Mutating a minibinder against a Rhizobium death-on-curing family protein

Target sequence: MSKDPRWVTAEQVIALNEVIVQSTGEKHFVRDEASLDGALNRPLSYYQYEGVSEVHFLAAYLILAIGKAHAFEQGNKRTAWAAGRLFIHNNGYFLEISEGSQSFVATMVEHLMIDENTVDVLIAWLGDHIHAA

Starting binder, 90 residues: MKRPLTEEQAVKVGKKIARYYGRRYGDKSEAARARAFNSLLNSLYMLFGGDVDVNDLRPVLDDDDDDDDDAIDAAIAKIARAMARKYFGN

Co-folded model of the target and the binder:
């Protein structure tokens, strides 16, 4: 029996950025909290109004939305990726990424910021790599 | 009984792990930094997901010293064991 998705909150995304920028010594700063709130509404709208219920679809839309929102001074792409993976984890899945796939994933997320049609490639890739717990 | 971390506790432990990986891999190849980042994220999902008993992380949580690599290594190992149990052992 499926329940409503366990959504990632703005507080969690902000917390992820705070931690992530520590590894590189970059600045944690929320430039635009409203833009982040708007981004988080995108996958929710797909779920509520478009009937999109698959975790890997919603995660991909979340990654796209957060990355495009540019809510943080630094670490936006990494935070977007992390938020999408947290969403997958919170919903009972894990994403296994082999050592050989890591640069492909980074390139895919970068390209997603340039061309939103890349989201379809990300959806397909996530669908092939998530596993139910 | 498992008692999950609060968000504040998850951030505190997460920052220590993030700084640890930054110290060890920050001046390494892009491939090595990407591997370290993925390892960091695996820890964060367990911490924020409520999948780690807060009592397993007391040495890191109760210690204000950011540079105790042995304690941080022990915490990473405990998180990895919890992850293995969640996805592969049960």
């Amino acid at each position: 029996m499926s329940k409503d998705p366990r959504w990632v909150t703005a507080e969690q995304v902000i917390a992820l950025n705070e931690v992530i920028v520590q590894s590189t010594g970059e600045k944690h700063f929320v430039r635009d909290e409203a833009s982040l709130d708007g981004a988080l509404n995108r996958p929710l709208s797909y779920y509520q109004y478009e009937g999109v219920s698959e975790v890997h679809f919603l995660a991909a839309y979340l990654i796209l939305a957060i990355g495009k929102a540019h809510a943080f001074e630094q670490g936006n792409k990494r935070t977007a990726w992390a938020a999408g993976r947290l969403f997958i984890h919170n919903n009972g899945y894990f994403l296994e990424i082999s050592e050989g796939s890591q640069s492909f994933v980074a390139t895919m997320v970068e390209h997603l910021m340039i061309d939103e049609n890349t989201v379809d490639v990300l959806i397909a890739w996530l669908g092939d790599h998530i596993h139910a717990a | 009984m498992k008692r999950p971390l609060t968000e504040e506790q998850a951030v505190k432990v997460g920052k220590k792990i993030a700084r640890y990986y930054g110290r060890r891999y920050g001046d390494k190849s892009e491939a090595a930094r990407a591997r370290a980042f993925n390892s960091l994220l695996n820890s964060l999902y367990m911490l924020f997901g409520g999948d780690v008993d807060v009592n397993d992380l007391r040495p890191v949580l109760d210690d204000d010293d950011d540079d105790d690599d042995d304690a941080i290594d022990a915490a990473i190992a405990k998180i990895a064991r919890a992850m293995a149990r969640k996805y592969f052992g049960n």

The site on the target is largely helical. Binder helix 1 lies along target A15, E18, V19 and Q22. Helix 2 covers a nonpolar patch that includes target L16, I20, A82 and L86, and hydrogen-bonds to R85 and H89. Helix 4 reaches target H89 and F94.

All structures here are models, and every verdict on binding comes from a computed interface score, not an experiment. Each step mutates the reference, meaning the best binder so far, which stays in place unless a variant outranks it.

Step 1. What does L40->F do in binder helix 2? Prediction: The variant ranks worse. L40 only grazes target V19 and S23, whereas the ring rests against V19 and I20, and binder V11 also gains contact with V19. The added nonpolar contact looks favorable, so it does not explain the decline.

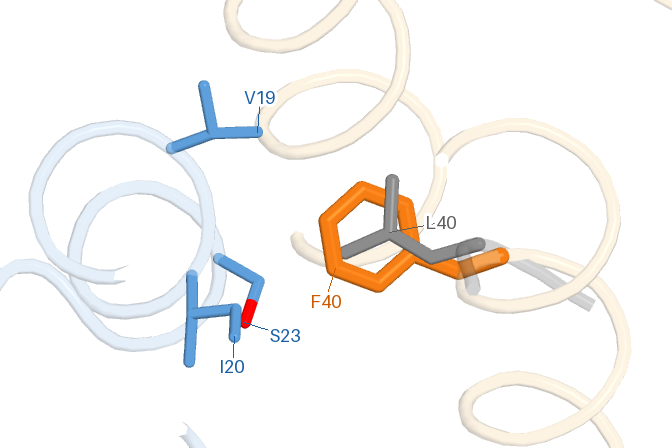
L40->F beside target V19, I20 and S23, with the old side chain gray, the new one orange and target residues blue. Only one of the repeated predictions is pictured each time, with dashes for its possible hydrogen bonds; some don't hold up in repeat predictions, and the text doesn't count them.

Step 2. How does F88->Y fare in helix 4? Prediction: Computed binding goes up, and Y88 enters the reference. Both rings lie against target F94, and the added hydroxyl shows no hydrogen bond to the target. Binder V11 picks up contact with target E18, but the cause of the gain is unclear.

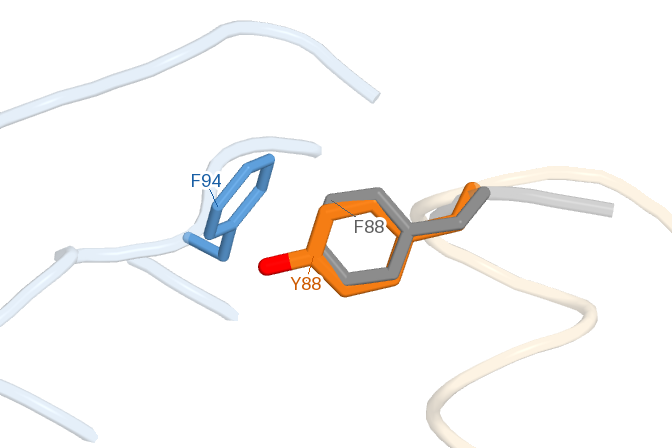
F88->Y next to target F94.

Step 3. What follows from G14->M and K15->S in helix 1? Prediction: The pair is far inferior by the score. M14 presses on target V19, which glycine hardly reached. S15 hydrogen-bonds to target Q22 but gives up the lysine's salt bridge to E18 and its packing along E18, V19 and Q22. Crowding at 14 or lost coverage at 15 could be responsible.

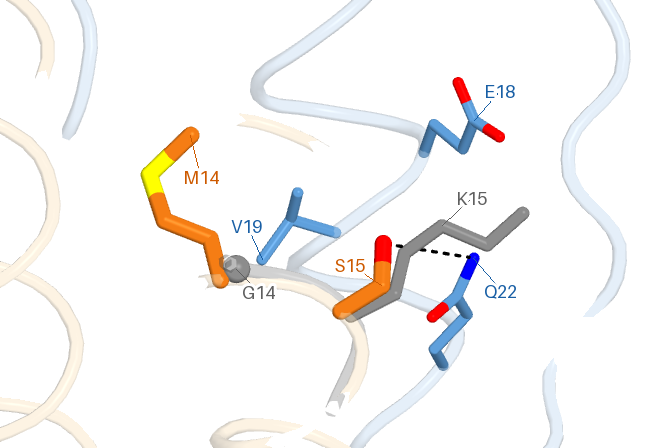
G14->M and K15->S with target E18, V19 and Q22.

Step 4. Where do F37->L and L44->N, both in helix 2, leave the design? Prediction: It ranks far worse, and the model cannot place the binder with confidence. In the reference, F37 sits against target I20 and R78, and L44 against L16 and V19. A smaller side chain at 37 and a polar amide at 44 may each weaken this nonpolar contact.

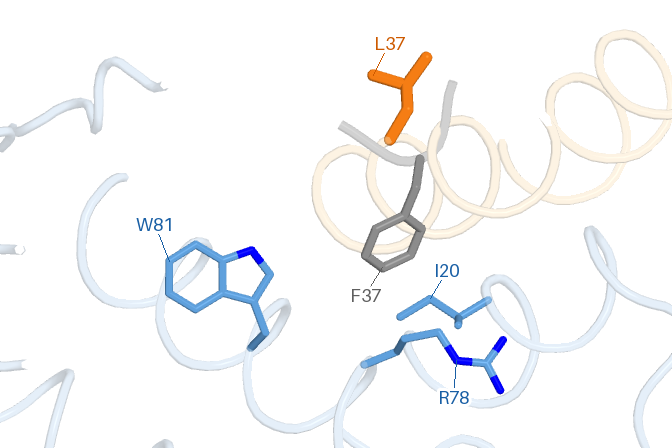
F37->L, laid onto the reference pose, near target I20, R78 and W81.

Step 5. What is the effect of Y87->F in helix 4? Prediction: The ranking holds about level. The hydrogen bond to target H89 disappears with the hydroxyl, while the ring keeps its place against H89, F94 and A133. That bond therefore seems to add little. The reference retains Y87.

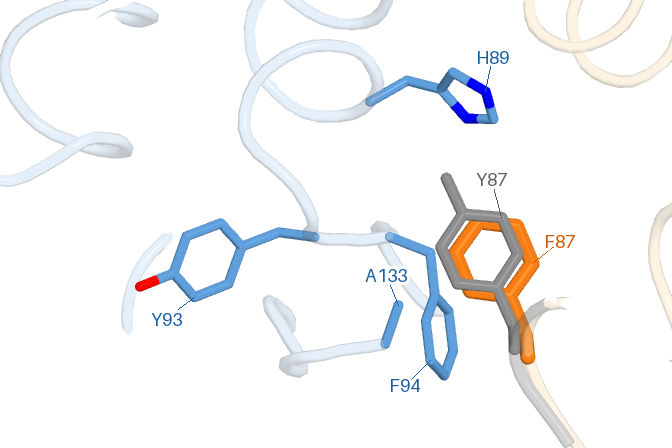
Y87->F among target H89, Y93, F94 and A133.

Step 6. How do E7->L in helix 1 and L44->D in helix 2 perform together? Prediction: Computed binding goes down sharply, with no reliable docked arrangement. E7 had lain against target E11 and A15, and L44 against L16 and V19. Burying a carboxylate among nonpolar groups is costly, which makes D44 the likelier cause, though it is not tested alone.

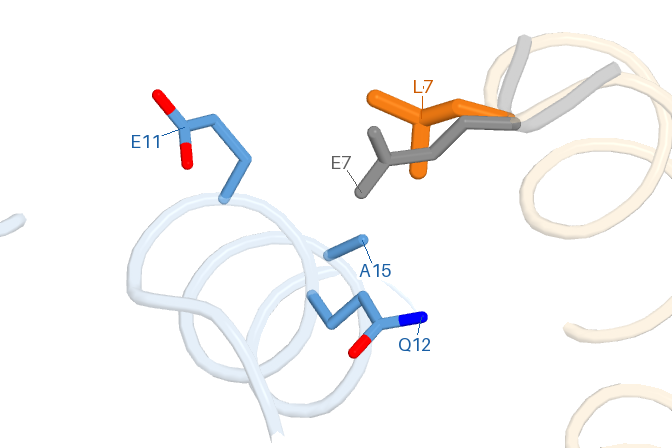
E7->L, superimposed on the reference pose, near target E11, Q12 and A15.

Step 7. What comes of R19->I in helix 1 with L41->F in helix 2? Prediction: This variant ranks far below the reference. I19 cannot make the arginine's hydrogen bond to target Q22 and scarcely reaches it. F41 keeps contact with target A82 but trades I20 for R85, and binder Y87 no longer packs against target H89. The larger ring may be displacing the binder, although both mutations could contribute.

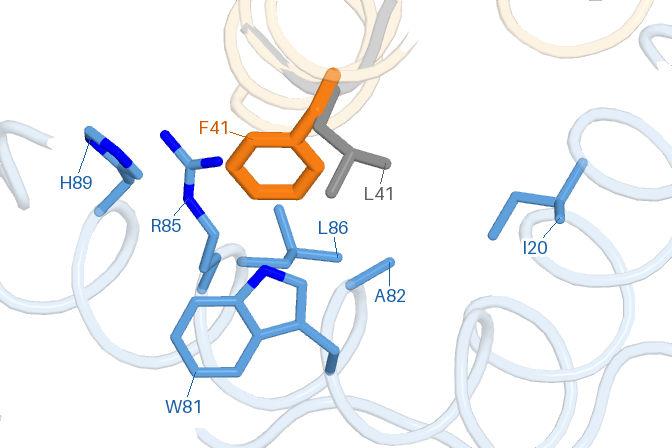
L41->F with target I20, A82, R85 and their neighbors.

Step 8. What happens with V11->Q in helix 1? Prediction: By the score, it is much inferior. Valine fits against target A15 and E18; glutamine stays on A15 and hydrogen-bonds to E18. The new bond apparently does not repay the loss of a compact, nonpolar side chain.

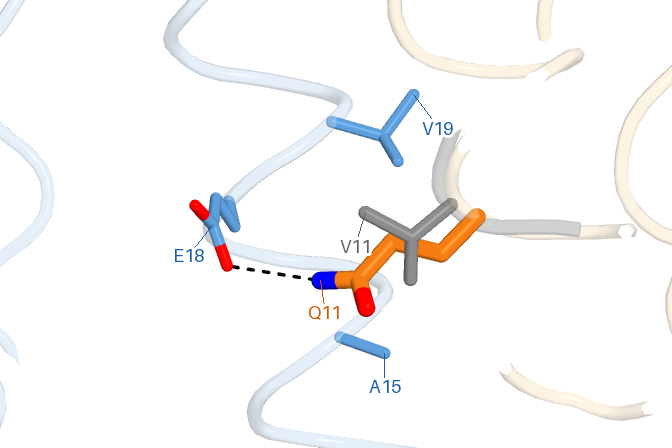
V11->Q facing target A15, E18 and V19.

Step 9. How does the design respond to V11->L in helix 1 and F37->I in helix 2? Prediction: Computed binding drops a long way. L11 holds target A15 but loses E18. I37 leaves the ring's partners, target I20 and R78, and only brushes S23. New contacts from binder L40 and Y45 do not compensate. As in step 4, losing F37 is a plausible cause but is not isolated.

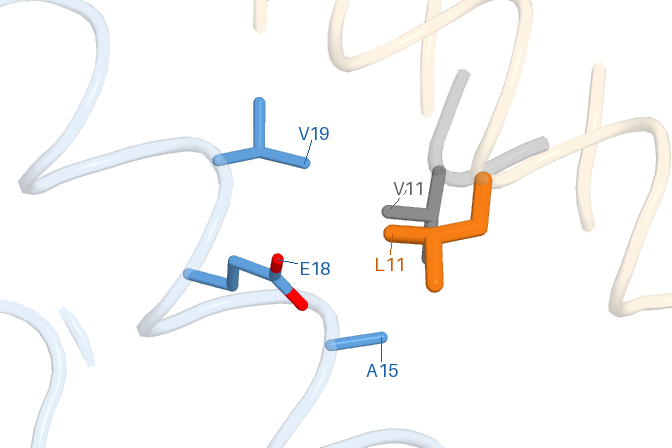
V11->L beside target A15, E18 and V19.

Step 10. What if V11->L is paired with E7->S in helix 1? Prediction: The design ranks worse. Here L11 preserves both of valine's contacts, target A15 and E18, while the short S7 loses A15 and just skims E11. Either mutation may be at fault. The decline is milder than in step 9, suggesting that I37 added to that one.

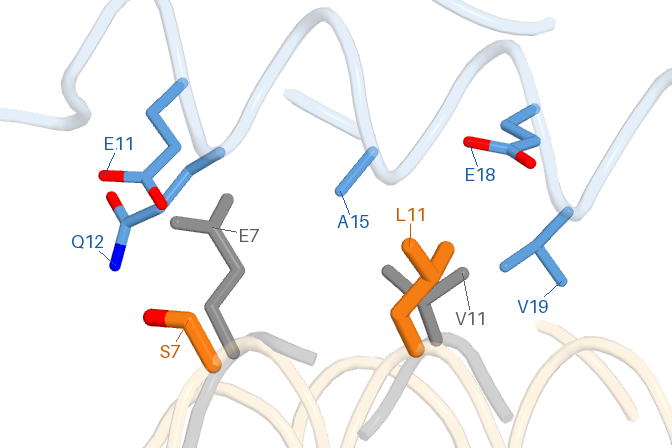
E7->S and V11->L along target E11, A15 and E18.

Step 11. What do R19->M in helix 1 and R35->Y in helix 2 bring? Prediction: Computed binding is essentially unchanged, so neither is kept. M19 replaces a hydrogen bond to target Q22 with packing. Y35 loses the salt bridge to target E99 but retains a backbone hydrogen bond to Q102, which binder A34 now touches too. Neither arginine appears essential, which turns suspicion in step 7 toward F41.

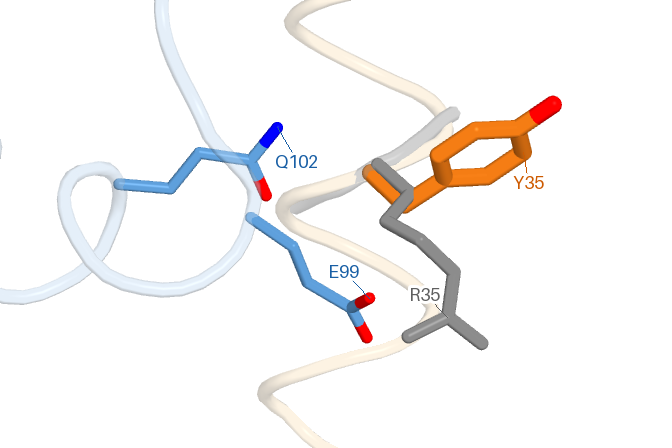
R35->Y near target E99 and Q102.

Step 12. How do K15->R and A18->R play out in helix 1? Prediction: They rank far worse. R15 keeps the salt bridge to target E18 but not the lysine's packing. A18 had nestled against target V19, Q22 and S23; R18 keeps only S23 and brings its positive charge near target R78. Binder R19 also loses its bond to Q22. Repulsion and poorer fit probably both count.

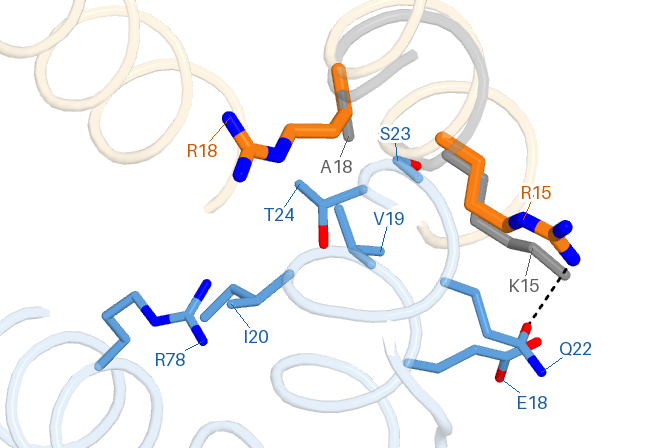
K15->R and A18->R with target E18, V19, Q22, S23 and R78.

Step 13. What results from N38->Y and L41->Y in helix 2? Prediction: The variant is far inferior by the score, and its placement on the target is uncertain. In the reference, N38 hydrogen-bonds to target R85 and touches Q102, while L41 fits against I20 and A82. The bulky rings may simply lack room, consistent with the F41 variant.

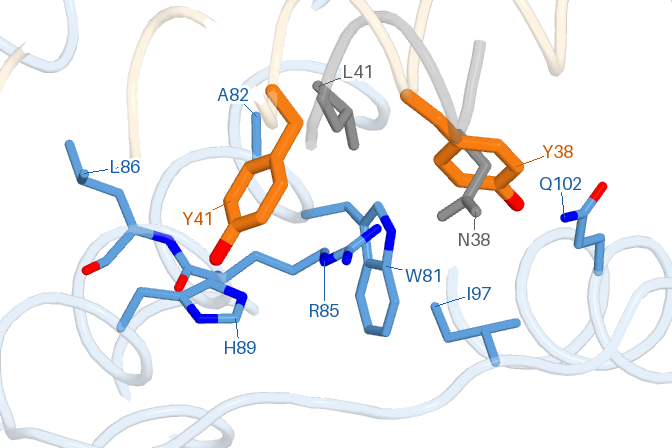
N38->Y and L41->Y, laid onto the reference pose, near target A82, R85 and Q102.

Step 14. How does E7->L in helix 1 fare alongside R35->A in helix 2? Prediction: The pair ranks better, and both mutations join the reference. L7 covers target E11 and A15 as glutamate did, without setting a negative charge beside E11. A35 gives up the salt bridge to target E99 and the backbone bond to Q102. Relief of repulsion is plausible, but credit cannot be divided. L7's acceptance here further implicates D44 in step 6.

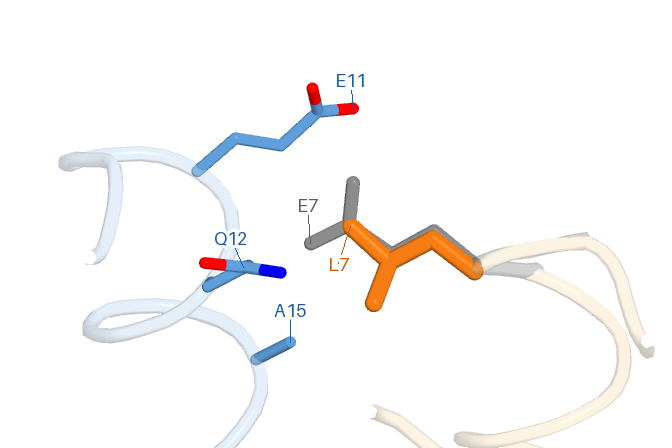
E7->L against target E11, Q12 and A15.

Step 15. What do L44->W and F48->L do in helix 2? Prediction: Computed binding falls steeply. W44 adds target A15 to its contacts with L16 and V19, while L48 withdraws from A15 and L16, keeping only L86. Binder L7 loses target A15, and binder Y87 stops packing on target H89. Moving the bulk from 48 to 44 seems to unseat the wider interface.

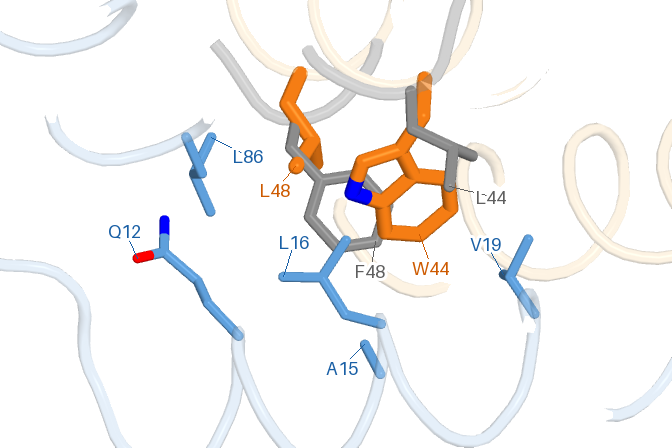
L44->W and F48->L over target A15, L16, V19 and L86.

Step 16. What is the outcome of K15->E in helix 1 with Y45->L in helix 2? Prediction: The variant is superior by the score and becomes the reference. E15 still lies along target E18, V19 and Q22, though like charges now replace the salt bridge to E18. L45 retains the tyrosine's packing on target R85, L86 and H89 and the backbone bond to H89. Binder L41 loses target I20. These contacts offer no clear reason for the gain.

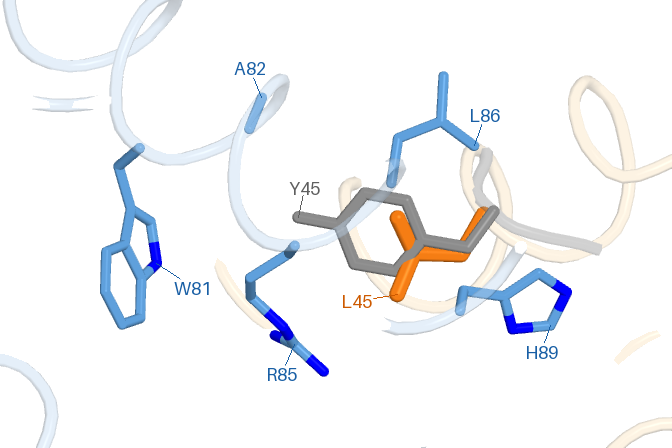
Y45->L beside target R85, L86 and H89.

Step 17. How does F48->Y compare in helix 2? Prediction: It roughly ties, and F48 stays. The ring still covers target A15, L16 and L86, and the hydroxyl bonds to the backbone of A15. That bond may only offset the cost of taking the hydroxyl out of water.

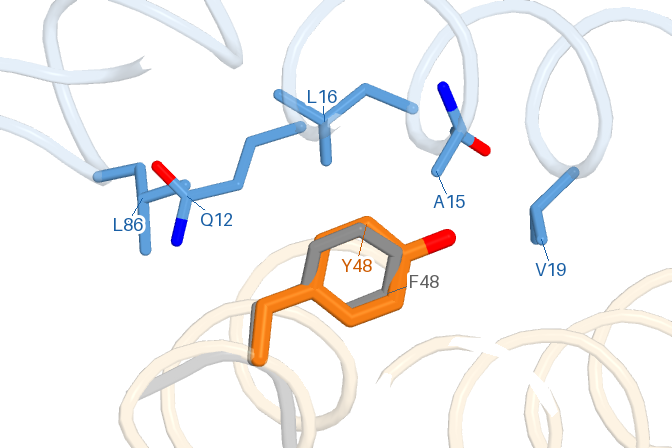
F48->Y against target A15, L16 and L86.

Step 18. What about E15->N in helix 1 with Y88->F in helix 4? Prediction: The ranking hardly moves, and the reference stands. N15 hydrogen-bonds to target E18, removing the repulsion, but packs only on Q22. F88 meets target F94 just as tyrosine does. The hydroxyl favored in step 2 may matter little here, or the two effects may cancel.

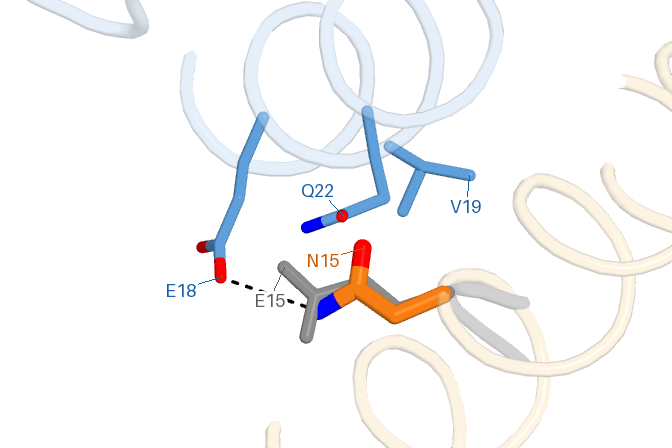
E15->N with target E18, V19 and Q22.

Step 19. What does E15->K do on its own in helix 1? Prediction: Computed binding stays about the same, so E15 remains. Lysine restores the salt bridge to target E18 and packs along the same E18, V19 and Q22, suggesting that charge matters little here. This variant differs from the step 14 design only by Y45->L, so that mutation most likely supplied the gain in step 16.

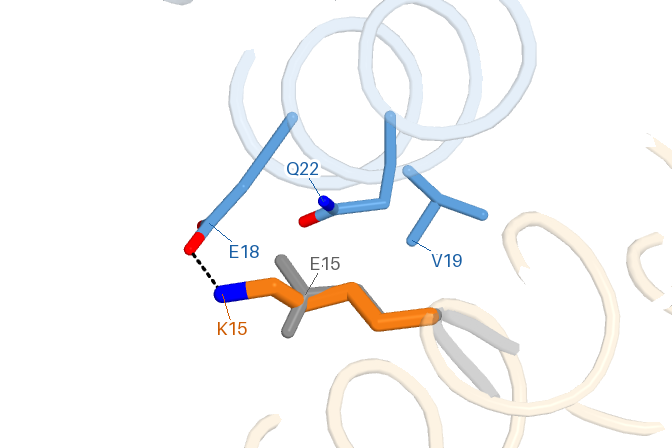
E15->K facing target E18, V19 and Q22.

The best design overall comes from step 16 and carries E7->L, K15->E, R35->A, Y45->L and F88->Y. It ranks far better than the start, and its predicted interface is confident.

Final binder: MKRPLTLEQAVKVGEKIARYYGRRYGDKSEAARAAAFNSLLNSLLMLFGGDVDVNDLRPVLDDDDDDDDDAIDAAIAKIARAMARKYYGN

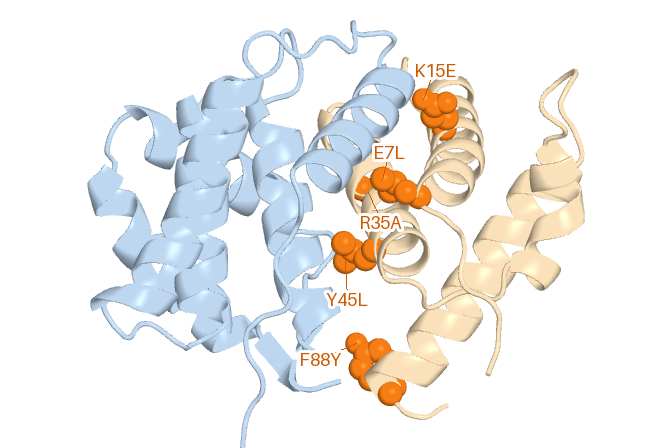
The final complex, with the target pale blue, the binder pale orange and side chains that differ from the start as orange spheres.

For this target, the predictions favor a closely fitted nonpolar face on binder helix 2: F37 against target I20 and R78, L41 on A82, L44 on L16 and V19, and an aromatic ring at 48 over A15, L16 and L86. Most of that evidence comes from paired mutations. Leucine is preferred to tyrosine at 45, beside target R85, L86 and H89. Binder N38 and N42 hydrogen-bond to target R85, though neither is tested alone.

On helix 1, the predictions favor compact V11 and A18 against the target helix bearing A15 and V19, with leucine suiting position 7. Position 15 accepts lysine or glutamate about equally. Helix 4 offers aromatic rings at 87 and 88 to target H89 and F94.

The changes to avoid, by these predictions, are glutamine at 11, phenylalanine at 40 and, less certainly, polar or charged residues at 44, larger rings at 41 or 44, loss of the ring at 37 or 48, and a positive charge near target R78. Extra hydrogen bonds and salt bridges bring no dependable gain in computed binding; side chains that fit the nonpolar surface appear to matter more.